# Designing a minibinder against a bacterial COQ10 START domain

A phenylalanine on a β-strand marks the site considered here, with valines and isoleucines nearby and charged side chains around them. The target is a bacterial coenzyme Q-binding protein COQ10 START domain-containing protein, and the binder has 91 residues. All structures and changes in binding described here are computed, not measured.

Target sequence: MSKYEFITVWCFKAPVESVWNEIKNTECWPKWWKGVKEVVEVTKGDDLGVGKICHYTWKGVLPYKLRFSMLTTCVRPLKLIEGVAEGELNGKGTWYFFQIDNITVVRYDWTIQTNKFWMNVLSPLARPLFRWNHNVVMRWGKEGLKNNLE

Starting binder: MSDDDDDYVFKATVKGKDGEELEVKVTRDPSSRKVTVEFSENKPFNPEPDGVEPDPEDKLNTPILVFLKILKHLDENGFEIVEIDLELKND

The predicted pose of the binder on its target:
């Protein structure tokens, strides 16, 4: 099992409510986030979104897709969204939101283990390539979200 | 936590309304855990904002909060921020 830890930080000249709404609305991610190919809600959560289950399909630059489910486990409005992943990736993702006036910082912690056999076999040599591929997808997210906020 | 060059946490490019750019480097001393902000040009104000206490275990959140207070100060004092591009130190 290959384990990866990613931390991504985005900063926008935008109100935290706008950033929060775009990130919380995960079924619309394919509309603005290049590399997020599909998000399908299969279980509705409570009023805050806790207990929500979505199926994701992600594709970066490399010629493969990653499919997994996310269960939202914790939501603190305008501060934090956390979920656990199962499927071709197992792990945890946590969105943190920081703001002052109309400037917002988003931090995303993504800690996962890959369950694809060939990725685990190749990981000792291909780890930087897989990290690069993930970082490209996150850069696409930054650019897509910026365009939606303006 | 150490890196190859220095103790910086992230770098940012901040663009103003009139096309001016500032490069900002945010660092955290691993011993004192003090957060310092450095600019590519003359600093327009004091980089130590009130009300932000270092957390001994915090590697990123306190630097983020310090950075945000400094951006607010720049915006209020005539820089008029229109764009921010932040990059974490490469791992």

The binder initially lays its first helix against target Phe98, Ile100, Ile103 and Val105, and its fourth strand against target residues from Ile7 to Lys13. Every substitution is made in the binder. Each design is built on, and compared with, the template, meaning the best design so far.

1. This design has lysine in place of Leu68 and tyrosine in place of Asp91. Leu68 rests on target Phe98, Gln99, Ile100, Ile103 and Val105, while Asp91 forms a salt bridge with target Arg131. Predicted affinity declines sharply, and the template stands. No reliable bound arrangement emerges. Burying a charge among nonpolar side chains is probably costly, although removing the salt bridge may also contribute.

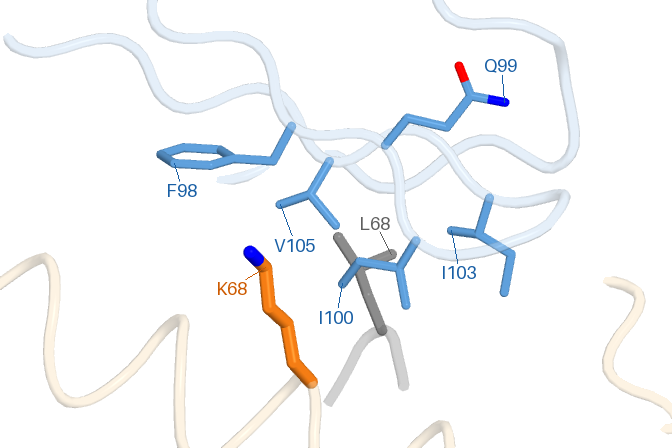
Lysine (orange) in place of Leu68 (gray), with target Phe98, Gln99, Ile100, Ile103 and Val105 in blue. Only one of the repeated predictions is pictured each time, with dashes for its possible hydrogen bonds; the text counts only contacts that most of the models share.

2. Alanine goes in place of Leu71, which touches target Ile103, and arginine in place of Leu88, which lies against target Ile7, Thr8 and Val9. Together they impair predicted binding, and neither is kept. Ala71 still reaches Ile103, but Arg88 finds no lasting partner. The binder shifts, gaining contacts with target Ile7 and Val9 elsewhere while losing its links to target Lys13 and Lys146. A charged side chain may suit this largely nonpolar stretch poorly.

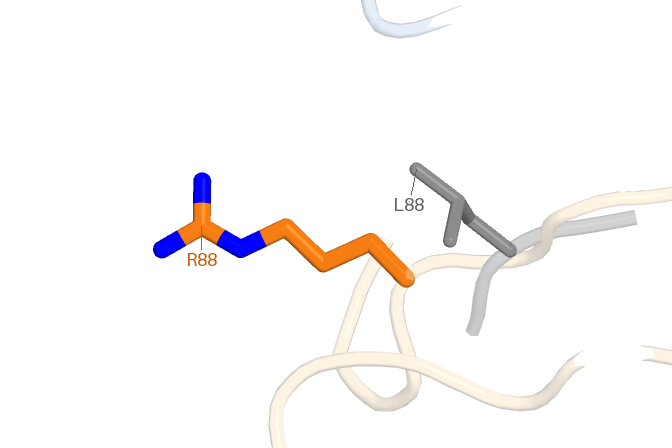
Arginine in place of Leu88, with the old binder laid onto the new pose and no target residue near enough to draw.

3. The substitutions are isoleucine in place of Leu68, in the cluster around target Phe98, and leucine in place of Glu83, which pairs with target Lys146. The computed outcome is a large loss, so the template is unchanged. Ile68 misses target Gln99 and Ile103, Leu83 only grazes Lys146, and binder Leu86 leaves target Cys11. Isoleucine branches closer to the backbone than leucine, so a poorer fit may compound the lost salt bridge.

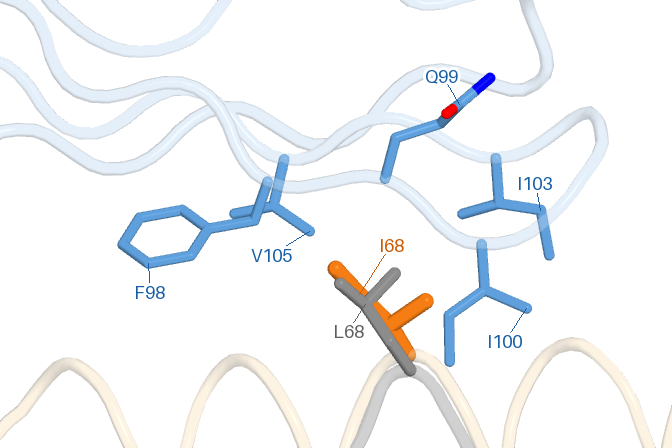
Isoleucine in place of Leu68, beside target Phe98, Gln99, Ile100, Ile103 and Val105.

4. Here methionine stands in place of Leu68, and asparagine in place of Val82, which only brushes target Lys13. The modelled binder appears to hold the target less tightly and is set aside. Met68 keeps most of leucine's partners but not target Ile103, and Asn82 remains marginal. Methionine's flexibility may cost something, as may asparagine's weaker preference for a strand.

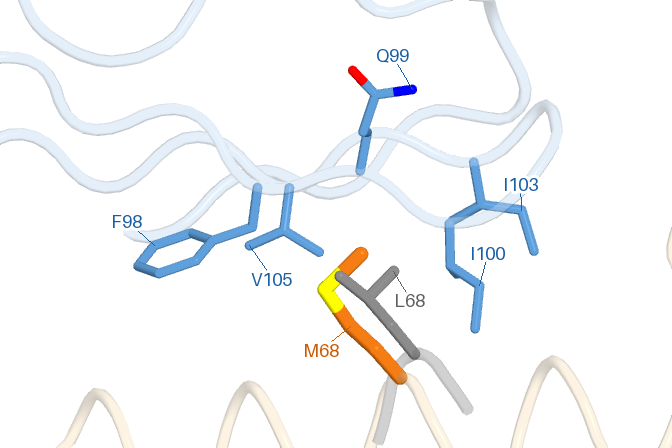
Methionine in place of Leu68, among target Phe98, Gln99, Ile100, Ile103 and Val105.

5. Methionine in place of Leu68 is now paired with phenylalanine in place of Leu86, which sits on target Val9 and Cys11. By calculation this is a severe downgrade, and the template stays. Both new residues retain their predecessors' partners. However, the fourth strand loses its backbone hydrogen bond to target Lys13, its salt bridge to target Lys146 and its contact with target Thr8, while binder Asp91 gains a backbone bond to target Asn135. Since design 4 shares Met68 and suffers less, the bulky ring may be displacing the strand.

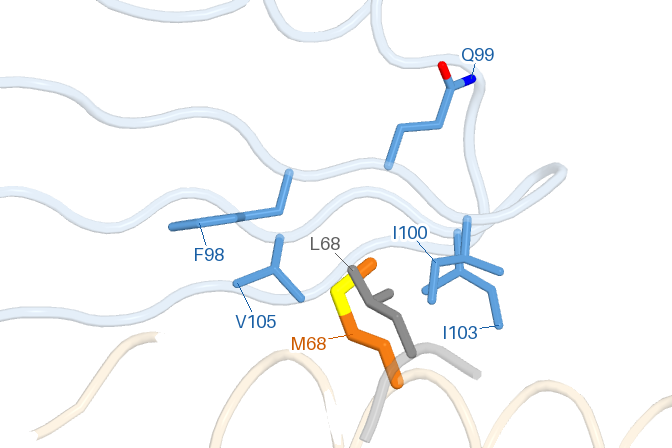
Methionine in place of Leu68, shown with target Phe98, Gln99, Ile100, Ile103 and Val105.

6. This design puts aspartate in place of Asn61 and valine in place of Ile64. Both original residues touch target Phe98; Asn61 also hydrogen-bonds to target Arg107, and Ile64 meets target Val105. Predicted affinity falls steeply, and the pair is dropped. The binder has no dependable placement on the target. The shorter valine could leave a gap in the nonpolar packing, but its effect cannot be separated from aspartate's.

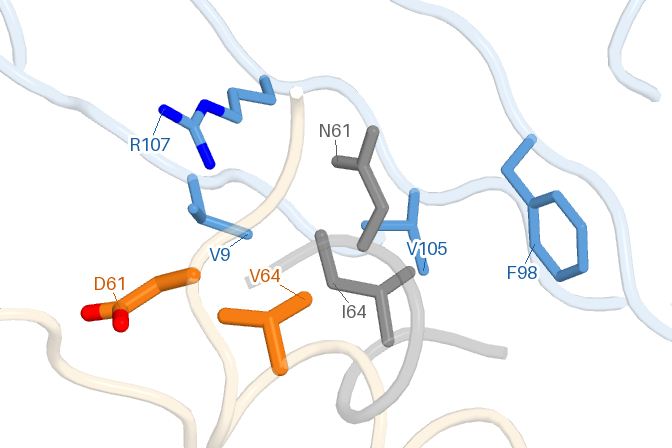
Valine in place of Ile64 and aspartate in place of Asn61, with target Val9, Phe98, Val105 and Arg107.

7. Phenylalanine goes in place of Leu60, which leans on target Arg107, and glutamate in place of Lys72, which touches target Ile100 and pairs with target Asp101. These substitutions greatly impair predicted binding and are discarded. The bound position is too uncertain to assign contacts. Reversing the charge at 72 would turn attraction to Asp101 into repulsion, and the ring at 60 might add crowding.

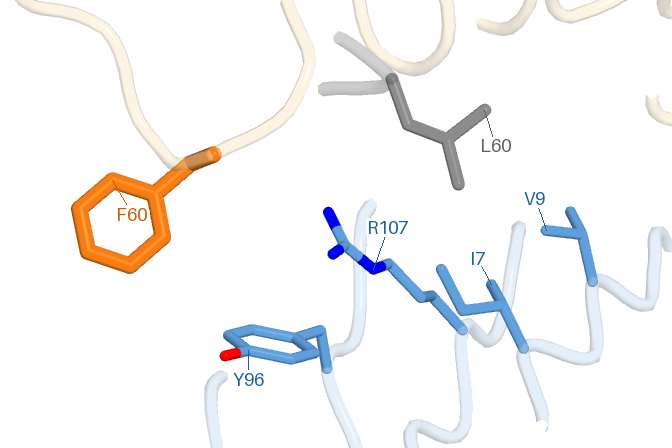
Phenylalanine in place of Leu60, with the variant laid onto the earlier design's pose near target Ile7, Val9, Tyr96 and Arg107.

8. Valine in place of Ser40, a loop residue with no persistent target contact, accompanies aspartate in place of Asn61, the partner of target Phe98 and Arg107. Against the template, the computed result is a heavy loss, and neither carries forward. Val40 makes no steady contact, while Asp61 keeps Phe98 and forms a salt bridge with Arg107. Binder Leu88 leaves target Thr8, and binder Glu76 moves away from the like charge of target Asp101. These contacts do not explain so large a decline.

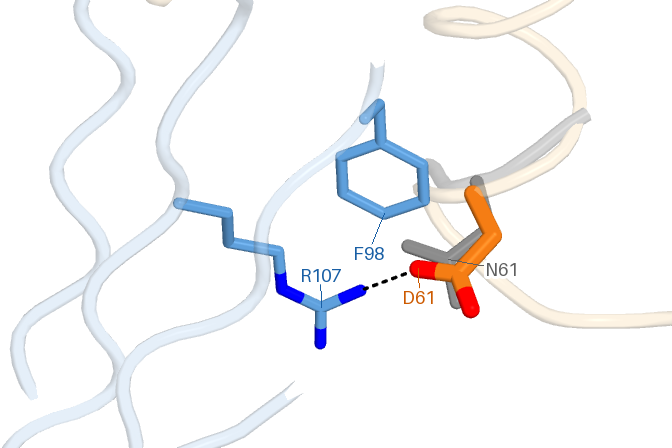
Aspartate in place of Asn61, with target Phe98 and Arg107.

9. The substitutions are methionine in place of Ile64 and alanine in place of Leu68, helical neighbors that share target Phe98 and Val105. The binder is predicted to bind far less tightly, leaving the template as it was. No convincing complex is obtained. Alanine removes most of a centrally placed side chain, and a flexible methionine one turn away probably cannot make up for it.

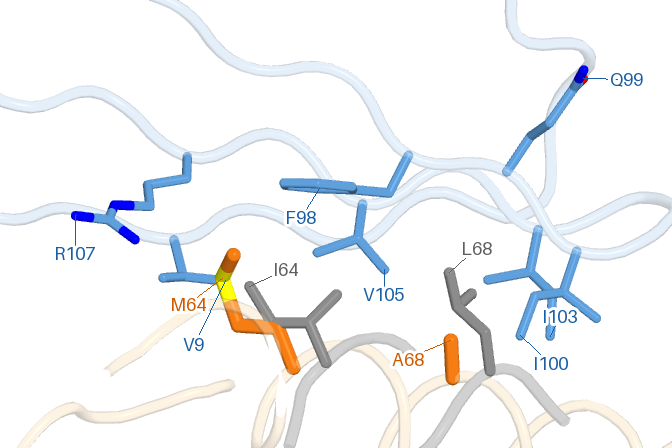
Alanine in place of Leu68 and methionine in place of Ile64, with target Val9, Phe98, Gln99, Ile100, Ile103, Val105 and Arg107.

10. This design has glutamate in place of Asp75, which forms a salt bridge with target Lys13, and alanine in place of Leu86, which covers target Val9 and Cys11. It looks like an upgrade in predicted binding and becomes the template. The binder shifts: Ala86 keeps Val9 and makes a backbone hydrogen bond to target Lys142, Tyr8 engages target Ile7 and its backbone, and Asp3 pairs with target Arg127. Binder Leu60 leaves target Arg107, and Leu68 leaves target Ile103. Glu75 loses the salt bridge and takes over from Glu76 as the like charge near target Asp101. The smaller residue at 86 may permit this reseating, consistent with design 5, though neither substitution is tested alone.

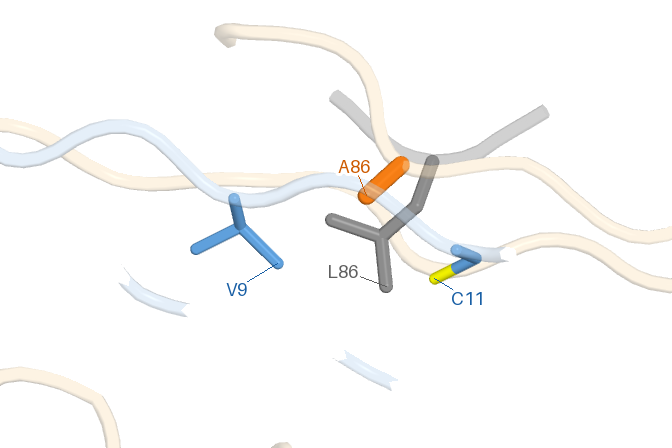
Alanine in place of Leu86, with target Val9 and Cys11.

11. Histidine goes in place of Tyr8, and tryptophan in place of Phe67. Tyr8 now lies along target Ile7, Thr8 and Val9, hydrogen-bonding to the backbone of the first and last; Phe67 just grazes target Cys11. Predicted affinity drops greatly, and the template is retained. Trp67 reaches target Cys11 and Val105, and binder Leu60 regains target Arg107, but His8 scarcely meets Ile7. Binder Lys59 also leaves Ile7, and Asp3 loses its salt bridge. Histidine is probably too short and polar to replace tyrosine here.

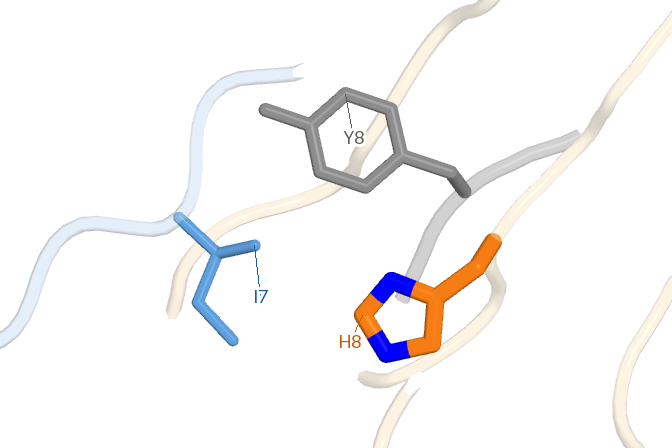
Histidine in place of Tyr8, near target Ile7, with the old binder laid onto the new pose.

12. Isoleucine stands in place of Glu53, and lysine in place of Glu57; neither loop glutamate touches the target consistently. The pair improves predicted binding, and this design becomes the template. The new residues likewise make no steady contact. Binder Lys59 gains a backbone hydrogen bond to target Arg107, while Asp3 loses target Arg127. The effect seems indirect, perhaps through loop shape or reduced negative charge, and the contacts do not settle it.

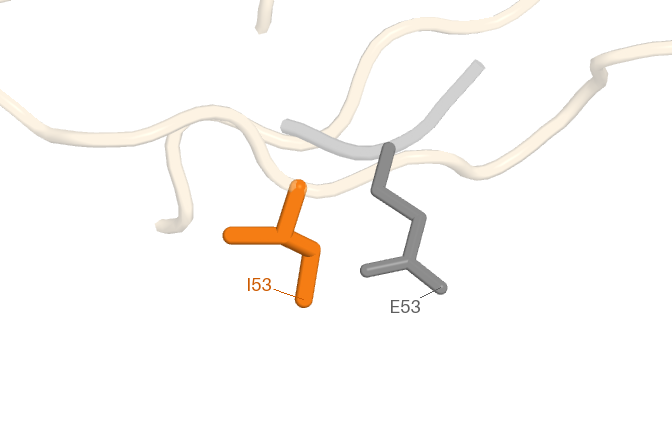
Isoleucine in place of Glu53, with the old binder laid onto the new pose and no target residue close enough to show.

13. The substitutions are lysine in place of Ile64, now against target Val9, Phe98, Val105 and Arg107, and tyrosine in place of Leu68, against target Phe98, Gln99, Ile100 and Val105. The computed outcome is a major loss, and both are rejected. The model yields no trustworthy placement. Lysine would bring positive charge into a nonpolar patch beside Arg107, and tyrosine may not fit the space leucine fills.

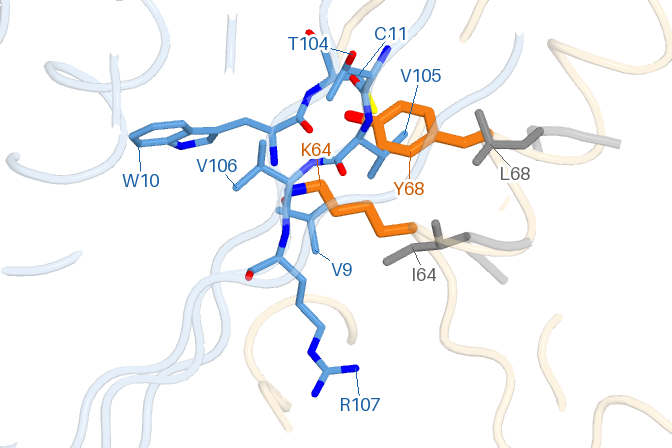
Tyrosine in place of Leu68 and lysine in place of Ile64, with the variant laid onto the earlier design's pose near target Val9, Trp10, Cys11, Thr104, Val105, Val106 and Arg107.

14. Phenylalanine goes in place of Tyr8, which bonds to the target's backbone at Ile7 and Val9, and arginine in place of Lys59, which contacts target Ile7 and Arg107. The modelled binder appears to bind less tightly, so the template holds. Phe8 preserves the packing but not the hydrogen bonds, and Arg59 disengages. Binder Ile84 gains target Ile103, but Asp6 loses its bonds to target Ile7 and Arg131, and Ala86 its bond to target Lys142. With design 11, this suggests that tyrosine supplies both a well-fitting ring and useful hydrogen bonds.

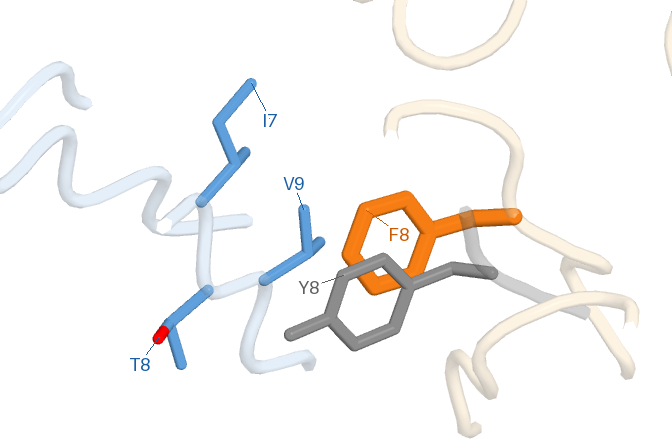
Phenylalanine in place of Tyr8, with target Ile7, Thr8 and Val9.

15. Valine in place of Pro47, a loop residue without steady target contact, is combined with aspartate in place of Asn61, beside target Phe98 and Arg107. In the calculation, binding is essentially unchanged, and the template is kept. Val47 stays off the target, and Asp61 again trades a hydrogen bond to Arg107 for a salt bridge. Aspartate is thus tolerable in this setting, so the losses in designs 6 and 8 may stem from its partner substitutions or the earlier template.

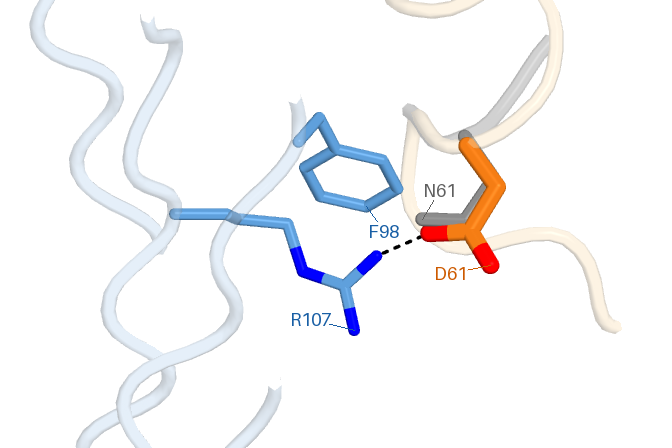
Aspartate in place of Asn61, beside target Phe98 and Arg107.

16. This design has threonine in place of Val82, which now makes a backbone hydrogen bond to target Lys13, and phenylalanine in place of Leu88, which now rests on target Asn135. Predicted affinity declines, and neither is adopted. Thr82 only skims Lys13, and Phe88 has no stable partner. Binder Asp6 and Lys59 both leave target Ile7, although Ile84 gains target Ile103. Either substitution may disturb the seating of the fourth strand.

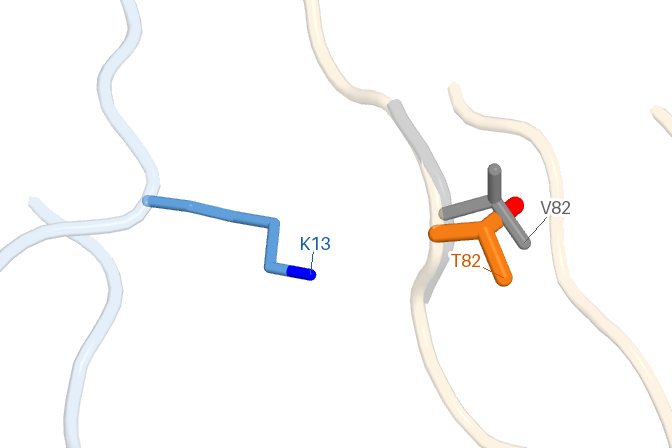
Threonine in place of Val82, with target Lys13.

17. Valine goes in place of Phe10, which lies on target Val9, and aspartate in place of Glu75, near target Asp101. The two severely impair predicted binding and are not kept. Neither new residue holds a target contact, so Asp75 does not recover its original salt bridge. Binder Leu60 regains target Arg107, but Asp6 and Tyr8 lose their hydrogen bonds to target Ile7, and Asp6 its salt bridge to target Arg131. Removing the ring plausibly loosens the first strand, although the reversion at 75 may share responsibility.

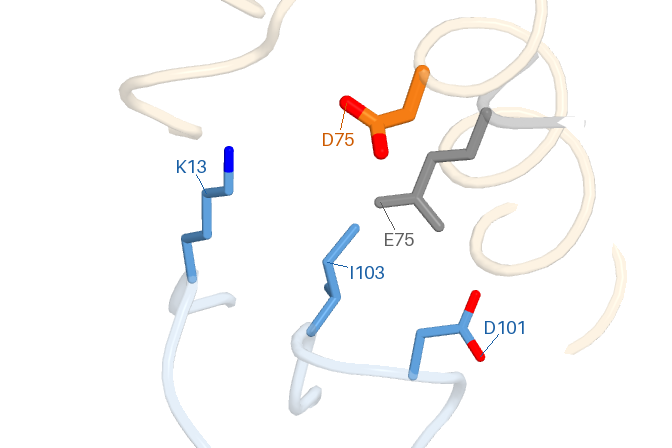
Aspartate in place of Glu75, with target Lys13, Asp101 and Ile103.

The best design overall is design 12, which carries Ile53, Lys57, Glu75 and Ala86 and is predicted to bind better than the starting binder.

Final binder: MSDDDDDYVFKATVKGKDGEELEVKVTRDPSSRKVTVEFSENKPFNPEPDGVIPDPKDKLNTPILVFLKILKHLEENGFEIVEIDAELKND

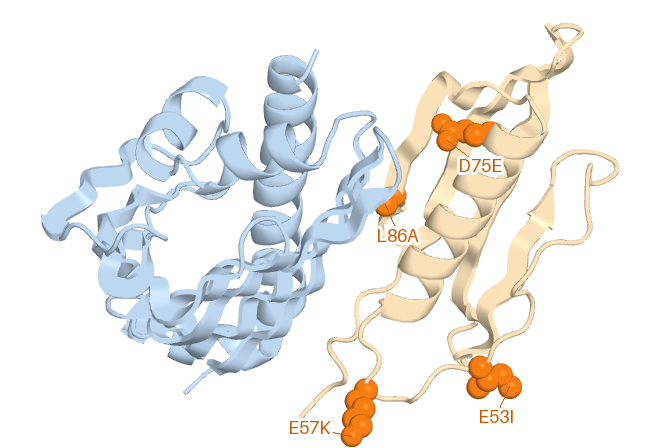
The whole final complex, with the target pale blue, the binder pale orange and side chains that differ from the start as orange spheres.

Because substitutions come in pairs, preferences at single positions remain inferences. The predictions favor an aliphatic helical face against the target's patch around Phe98, Ile100 and Val105, supplied by binder Ile64, Leu65 and Leu68, with Leu71 reaching target Ile103. Every design that alters position 64 or 68 fares worse, even with similar side chains. At the rim, they favor Lys72 opposite target Asp101 and asparagine at 61 opposite target Arg107, where aspartate can be tolerated but shows no advantage.

Along target Ile7 to Val9, the predictions favor the binder's aromatic Tyr8 and Phe10, with tyrosine's hydrogen bonds intact, supported by Asp6 and Lys59. On the fourth strand they favor a small residue at 86, nonpolar Val82 and Leu88, and backbone hydrogen bonds to target Lys13 and Lys142. The changes to avoid are charges or cavities in the nonpolar patch, an acid at 72, and bulky rings at 86 or 88.